Client: The target is a DUF1330 domain-containing protein from Pseudomonadota: MIFFVDEKIEDYARFCEWFNTEAVSQLEALGGKVLVQGVNSEDEQNLRLVMELPDSETLERLVTDPEFTAARVSAGVHVDTTVLTVLKD

The starting nanobody, numbered sequentially along its chain, is: QVQLVETGGGLVQPGGSLRLSCTASGFTFSDYFMYWVRQAPGKGLEWLSGISRSGRVTSYARSVKGRFTISRDNAKNTLYLQMNSLQPDDTAVYFCVKNNREGGEIYIGYYWGQGTQVTVSS

Computed backbone of the complex, before any changes:
Amino acid sequence: MIFFVDEKIEDYARFCEWFNTEAVSQLEALGGKVLVQGVNSEDEQNLRLVMELPDSETLERLVTDPEFTAARVSAGVHVDTTVLTVLKD
Amino acid sequence: QVQLVETGGGLVQPGGSLRLSCTASGFTFSDYFMYWVRQAPGKGLEWLSGISRSGRVTSYARSVKGRFTISRDNAKNTLYLQMNSLQPDDTAVYFCVKNNREGGEIYIGYYWGQGTQVTVSS
Repeated sequence: MIFFVDEKIEDYARFCEWFNTEAVSQLEALGGKVLVQGVNSEDEQNLRLVMELPDSETLERLVTDPEFTAARVSAGVHVDTTVLTVLKD
Repeated sequence: QVQLVETGGGLVQPGGSLRLSCTASGFTFSDYFMYWVRQAPGKGLEWLSGISRSGRVTSYARSVKGRFTISRDNAKNTLYLQMNSLQPDDTAVYFCVKNNREGGEIYIGYYWGQGTQVTVSS
């Protein structure tokens, strides 16, 4: 399944430092991958991700994982701003 | 009107147990992911546990795994946290948290209860 993430971050370089190593590895261990990663070219605190996971149960496991939430906060994500949309192709 | 009301906090000795409850109203409880979050005095928020809409998927922070159990009763609109082997470091305000959701599978932000105090002291 493919999903889109829109969220505010403190700093893109700080986010990438965590995301490109630890978050990507965790996603791949769950059978997922990152399809698109970037920020709004007019607002670099506005993160955009397109990601893939094998099923909805795997997404629920990630979304309910407090260690993942804590890691996102440490990487500068404003978790109260996250919009997650499951895409239909 | 959305409400999350936490109960079951209090003073407990080290090694003791408490069961927190969170009664939900003003929304379809079974449609939402639920969480427990705590804040110790002068510290940041610590996300402890999350539970899926059906209750089938549960997750825990390493600091509480094996000691705390999250559960839900969708028929009673109630979220629970069973806390065992409590230690002084577990002293905090504990918040019941729901995700916000608008349209389909979109998850937008969080709504927080007022919290309940847990104090672990000899």

Consultant: All structures and binding effects here are computed by a model rather than measured.

Client: With the starting nanobody as our template, does Y107H in CDR3 compromise binding?

Consultant: Yes, it is predicted to. The binder's Y107 rests against target L84, and their backbones share a hydrogen bond. With histidine, the nanobody has no reliable placement. The smaller, more polar ring may give too little support in this setting.

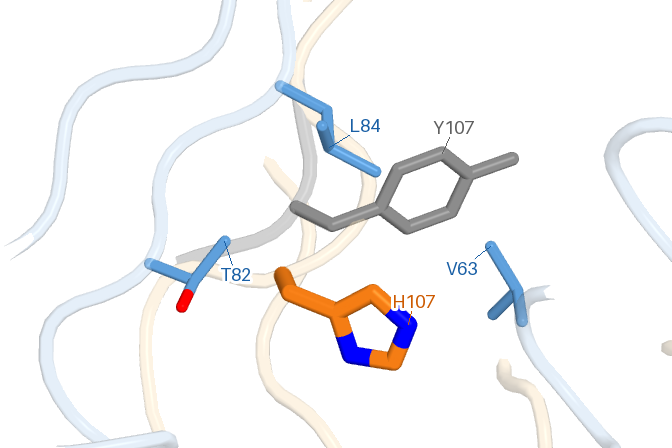
Y107H near target V63, T82 and L84, with the old side chain gray, the new one orange and target residues blue. The close-ups each come from a single predicted structure, whose polar contacts are dashed; a bond that most other predictions lack is treated as absent in the text.

Client: Do Y35W in CDR1, G50F in CDR2 and I108L in CDR3 bring about stronger binding than the template's?

Consultant: No, predicted binding weakens. In the template, Y35 grazes target V63 and T64, G50 grazes T64, and I108 lies against V83. The new design's pose is uncertain. Two enlarged side chains could crowd target T64, but no single substitution can be blamed.

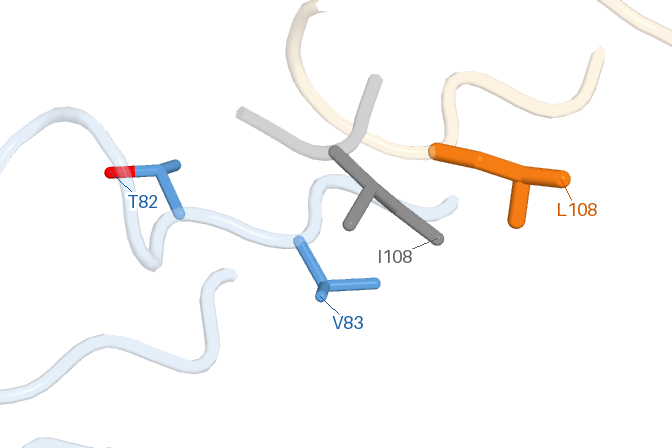
I108L beside target T82 and V83.

Client: What's the likely effect of G109N in CDR3?

Consultant: Likely a loss in binding. The binder's G109 only brushes target D80 and T82, and the asparagine design has no dependable pose. Such light contacts don't explain the loss.

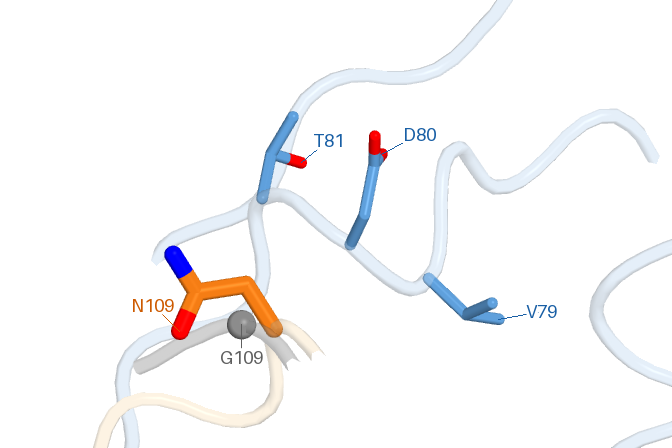
G109N beside target V79, D80 and T81.

Client: Do F33H in CDR1, plus I106L and Y110G in CDR3, make this binder stickier?

Consultant: No, it is predicted to be less sticky. The template sets F33 against target E60 and V63, I106 against T85, and Y110 against V79 and D80. How the variant sits is unclear. Removing one ring and making another more polar may cost packing, though the three effects can't be separated.

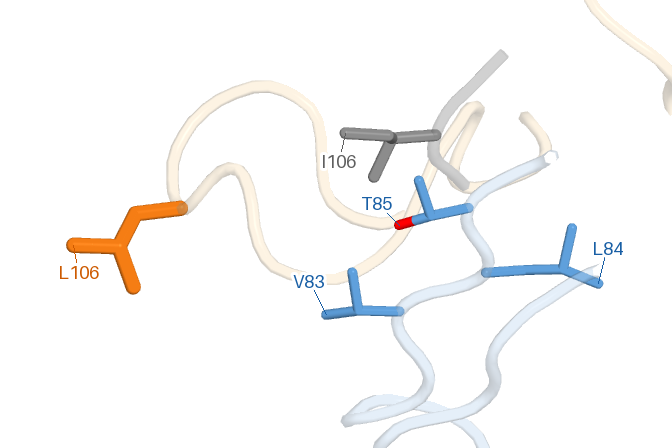
I106L, overlaid on the template's pose, with target V83, L84 and T85.

Client: Does Y110I alone compromise binding relative to the template?

Consultant: Yes, modelled binding falls. The binder's Y110 lies against V79 and D80 in a helical part of the target, and the isoleucine design finds no convincing placement. A branched aliphatic chain may be a poor replacement for a flat ring with a polar tip.

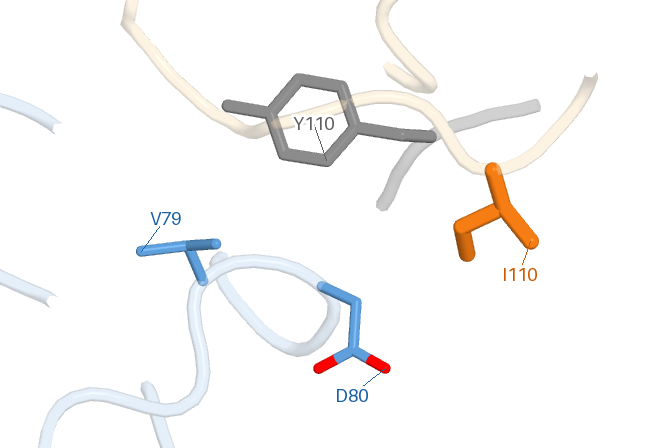
Y110I, overlaid on the template's pose, with target V79 and D80.

Client: Do Y107H and G109N together bring about stronger binding?

Consultant: No, binding is expected to weaken. The template's Y107 holds target L84, while G109 skims D80 and T82. With both replaced the pose is again unresolved, so neither CDR3 substitution appears to rescue the other.

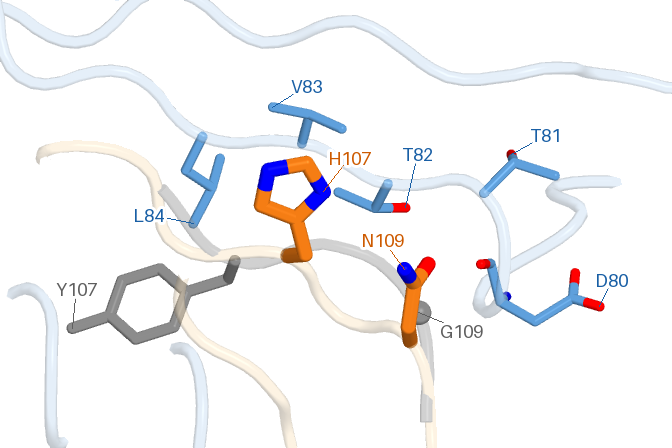
Y107H and G109N along target D80 through L84.

Client: What's the likely effect of F33Y in CDR1 and S52G in CDR2, combined with Y107H?

Consultant: Likely a gain in binding, and this design becomes the template. The binder's Y33 keeps target E60 and V63 and also reaches T64. G52, like the serine, only skims target E60 and T64. H107 lies against target T82 and L84, and its backbone hydrogen bond moves from L84 to V83. Meanwhile, binder S59 loses its hydrogen bond and packing with target T64.

Since Y107H alone is unfavorable, one or both of its companions presumably make the difference, perhaps by letting the nanobody settle differently against the helix.

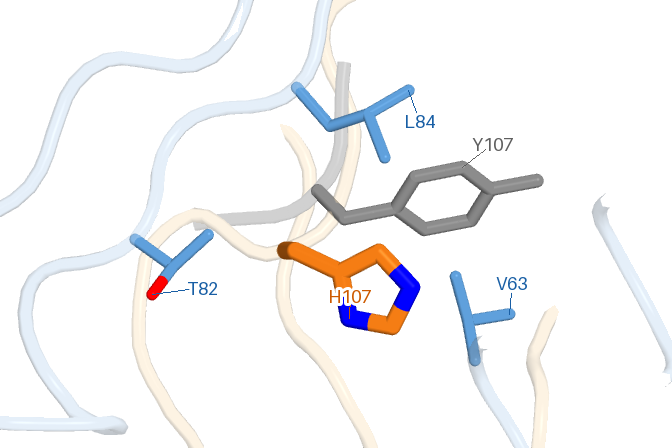
Y107H with target V63, T82 and L84.

Client: Do Y33F and G109N make the new template stickier?

Consultant: No, less sticky, by prediction. The binder's F33 keeps the tyrosine's contacts with target E60, V63 and T64. N109 rests against target D80 but lacks glycine's backbone hydrogen bond to it, while binder I108 gains contact with target T82. The lost bond may matter, but so may the missing hydroxyl.

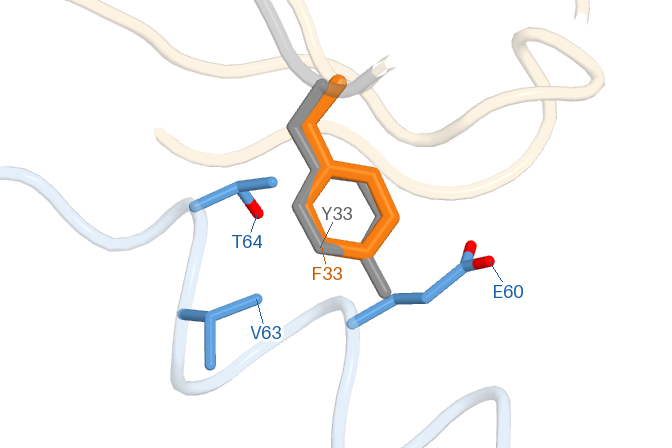
Y33F against target E60, V63 and T64.

Client: Does pairing Y33F with I108F compromise binding?

Consultant: No, it's a predicted improvement, and both substitutions enter the template. F33 again touches the same target residues. In CDR3, F108 keeps the backbone hydrogen bond to target T82 but trades isoleucine's packing on V83 for V63 and T82. Binder S59 regains its hydrogen bond to target T64, and Y110 eases off target V79.

The phenyl ring plausibly bridges the target's helix and the loop leading into its strand, although this comparison doesn't isolate it.

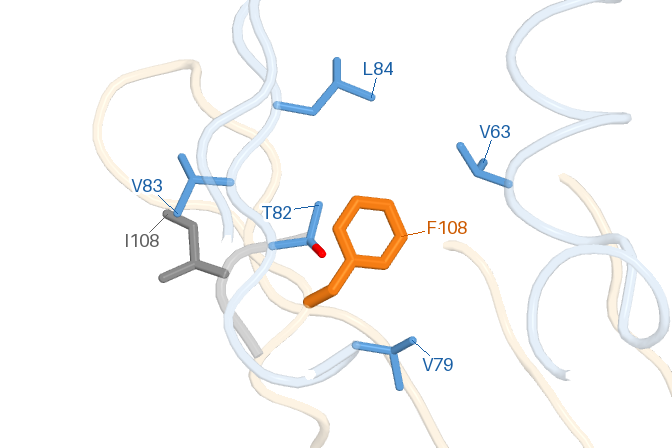
I108F among target V63, V79, T82, V83 and L84.

Client: Do R56S in CDR2, with H107P and Y110V in CDR3, bring about stronger binding?

Consultant: No, predicted binding weakens sharply. The template's R56 forms a salt bridge with target E57, H107 leans on target V83, and Y110 just reaches V79. The variant can't be placed reliably. Serine cannot make that salt bridge, and proline could distort the backbone running beside the target's strand, so there are several possible causes.

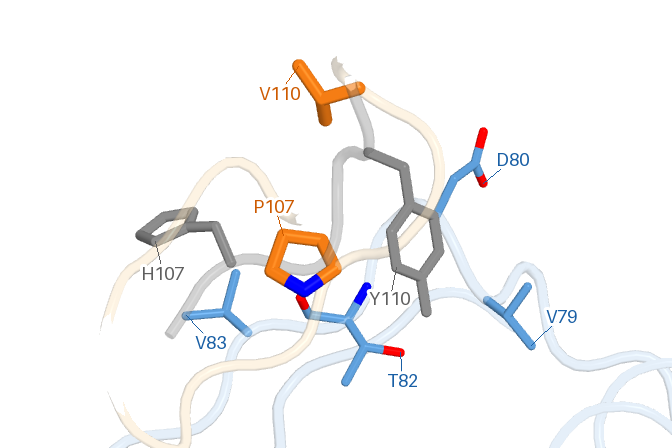
H107P and Y110V, overlaid on the template's pose, with target V79, D80, T82 and V83.

Client: What's the likely effect of Y35T and Y110G?

Consultant: Likely a large loss in binding. In CDR1, the template's Y35 hydrogen-bonds to the backbone of target V63, whereas Y110 makes only glancing contact with target V79. No clear pose emerges afterward. Threonine is probably too short for that bond, and glycine may also loosen CDR3.

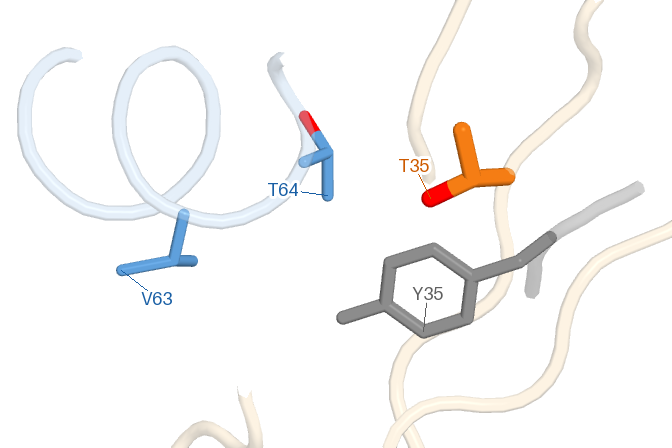
Y35T beside target V63 and T64.

Client: Do G50H and G52H in CDR2, with E105L in CDR3, make the binder stickier?

Consultant: No, far less sticky in the prediction. Both template glycines lie close to target T64, with G50 also near P66 and G52 near E60. Binder E105 touches target V83 and T85 and hydrogen-bonds to T85. The new arrangement is uncertain, but histidines may not fit beside the helix, and leucine's side chain cannot hydrogen-bond.

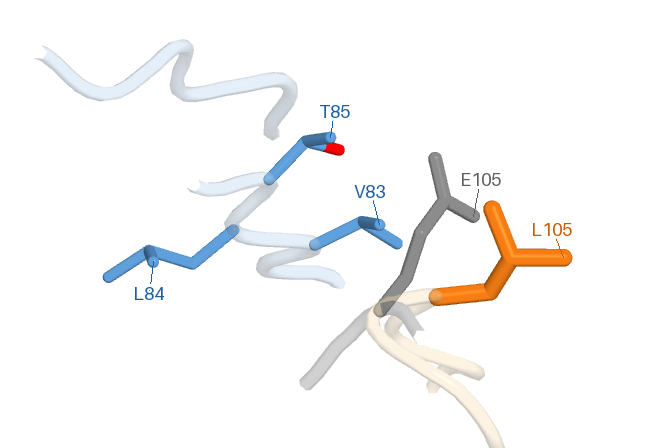
E105L, overlaid on the template's pose, with target V83, L84 and T85.

Client: Does F108Y compromise binding relative to the template?

Consultant: Yes, the predicted loss is severe. Like phenylalanine, the binder's Y108 sits against target V63 and T82 and keeps the backbone bond to T82. Binder Y35 even gains contact with target T64, so the contacts don't explain the result. One possibility is that the added hydroxyl is buried in a largely nonpolar space without a good partner.

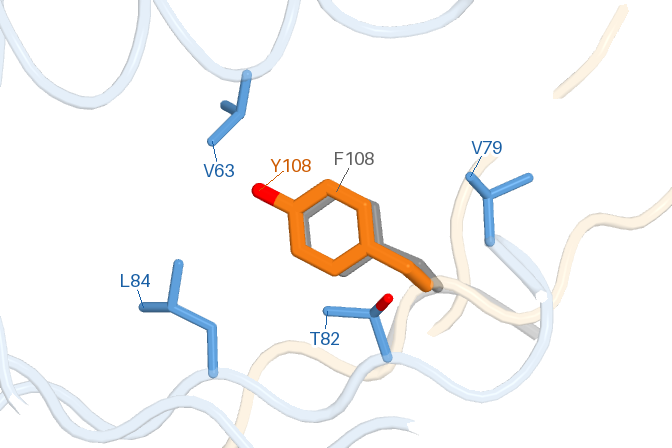
F108Y among target V63, V79, T82 and L84.

Client: Do S30R in CDR1, G52S in CDR2 and E105R in CDR3 bring about stronger binding?

Consultant: No, computed binding is much weaker. Binder position 30 has no lasting target contact either way, and 52 still only skims target E60 and T64. R105 stays against target V83 and T85 but loses glutamate's hydrogen bond to T85. Target T64 gains packing from binder S59 and loses it from F33. The charge reversal at 105 or the restored serine could be responsible, though neither is isolated.

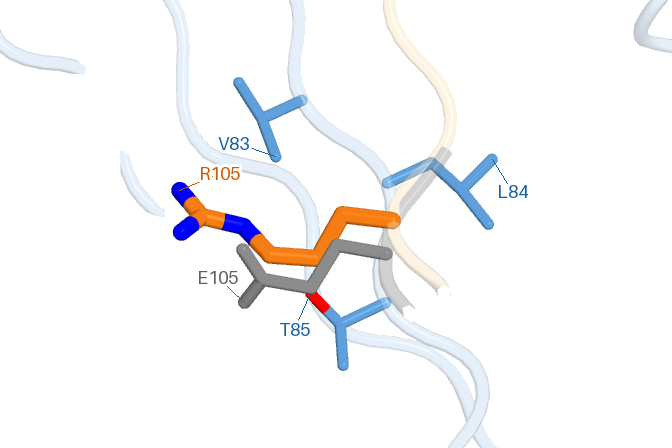
E105R beside target V83, L84 and T85.

Client: What's the likely effect of Y35V in CDR1 and V57R in CDR2?

Consultant: Likely a steep loss in binding. The template's Y35 bonds to the backbone of target V63, and V57 nestles among target E57, E60 and R61. The variant has no trustworthy pose. Valine lacks the hydroxyl for that bond, while arginine, despite the nearby glutamates, may be too bulky or be repelled by target R61.

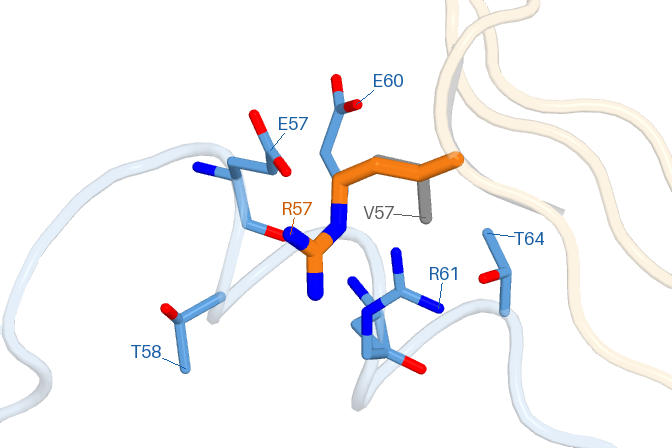
V57R, overlaid on the template's pose, with target E57, T58, E60, R61 and T64.

Client: Do R56K and V57P in CDR2, with E102S in CDR3, make the binder stickier?

Consultant: No, it is expected to be less sticky. Binder K56 loses arginine's salt bridge to target E57 and merely brushes E60. P57 retains target E60 and R61 but lets go of E57, and position 102 has no stable contact before or after. Binder R53 gains a backbone hydrogen bond to target E60, while S59 loses its bond to T64. The looser hold on target E57 is a plausible cause.

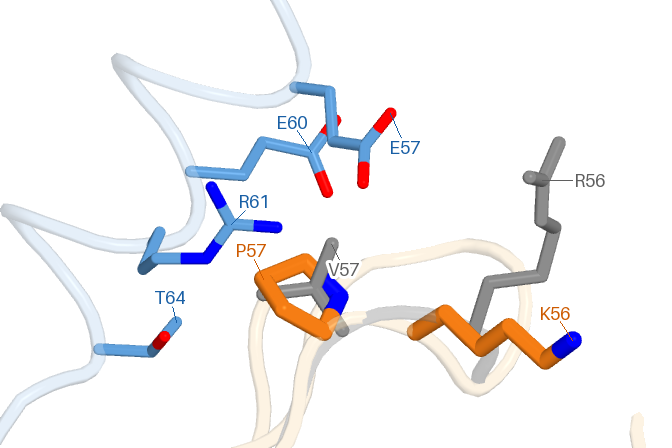
V57P and R56K with target E57, E60, R61 and T64.

Client: Does G109N alone compromise binding relative to the current template?

Consultant: No, it's a predicted improvement, and it is kept. Binder N109 gives up glycine's backbone hydrogen bond to target D80 and hardly meets that residue. Elsewhere, binder Y35 and S59 gain packing against target T64, and R53 adds a backbone hydrogen bond to target E60. Binder F33 no longer packs against target T64, nor E105 against T85.

The benefit may therefore be indirect, through a shift in seating. Since the same substitution is unfavorable in the starting nanobody, it seems to depend on the surrounding sequence.

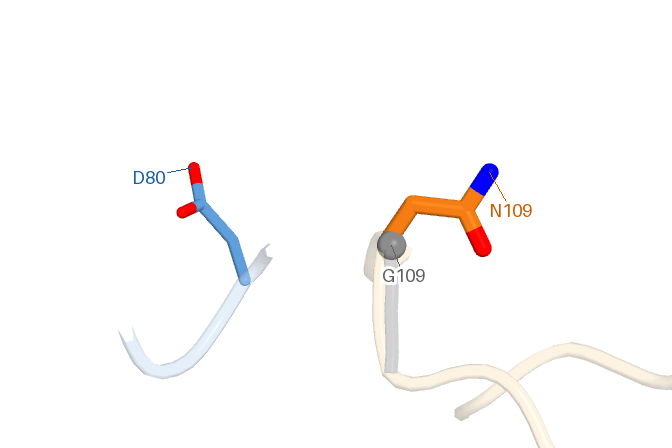
G109N beside target D80.

Client: Which design is best overall?

Consultant: That one, with predicted binding far better than the start's. It carries S52G, Y107H, I108F and G109N, with position 33 back at phenylalanine: QVQLVETGGGLVQPGGSLRLSCTASGFTFSDYFMYWVRQAPGKGLEWLSGIGRSGRVTSYARSVKGRFTISRDNAKNTLYLQMNSLQPDDTAVYFCVKNNREGGEIHFNYYWGQGTQVTVSS

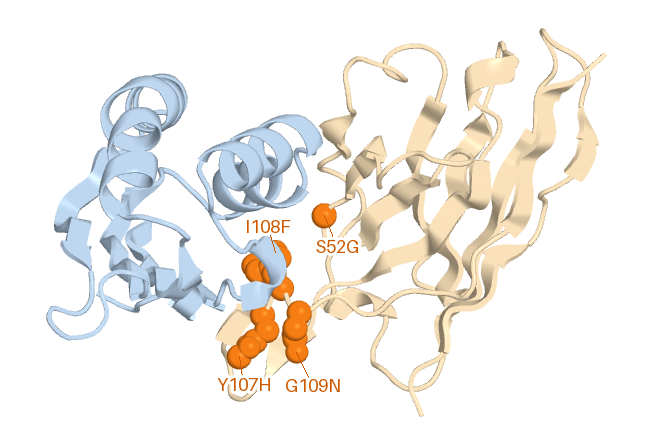
The final complex, with the target pale blue, the binder pale orange and side chains that differ from the start as orange spheres.

Client: What does this target want from a binder?

Consultant: The predictions favor a binder that holds both the helical surface from target E57 to E67 and the stretch from T82 to L84. Along that stretch, binder I106 and F108 pair their backbones with target L84 and T82, while E105 and H107 rest on target V83. Position 108 is best served by a nonpolar aromatic ring that also reaches target V63. Phenylalanine there is all that separates the best design from the poorer Y33F and G109N design, and tyrosine is strongly disfavored.

On the helical side, the favored binder has F33 against target E60 and V63, Y35 bonding to the V63 backbone, a compact V57, and S59 bonding to target T64. Its arginines R53, R56 and R62 pair with target E60, E57 and E67 respectively, and framework A61 meets target P66.

The predictions argue against bulk at binder positions 50, 52 and 57, shortening Y35, replacing R56 or E105, and proline at 107, though all that evidence comes from combined substitutions. Y110 is preferred to isoleucine in the starting nanobody. H107 and N109 belong to the best design, yet each lowers predicted binding when placed alone in the start, so they are favored only in combination with the other substitutions.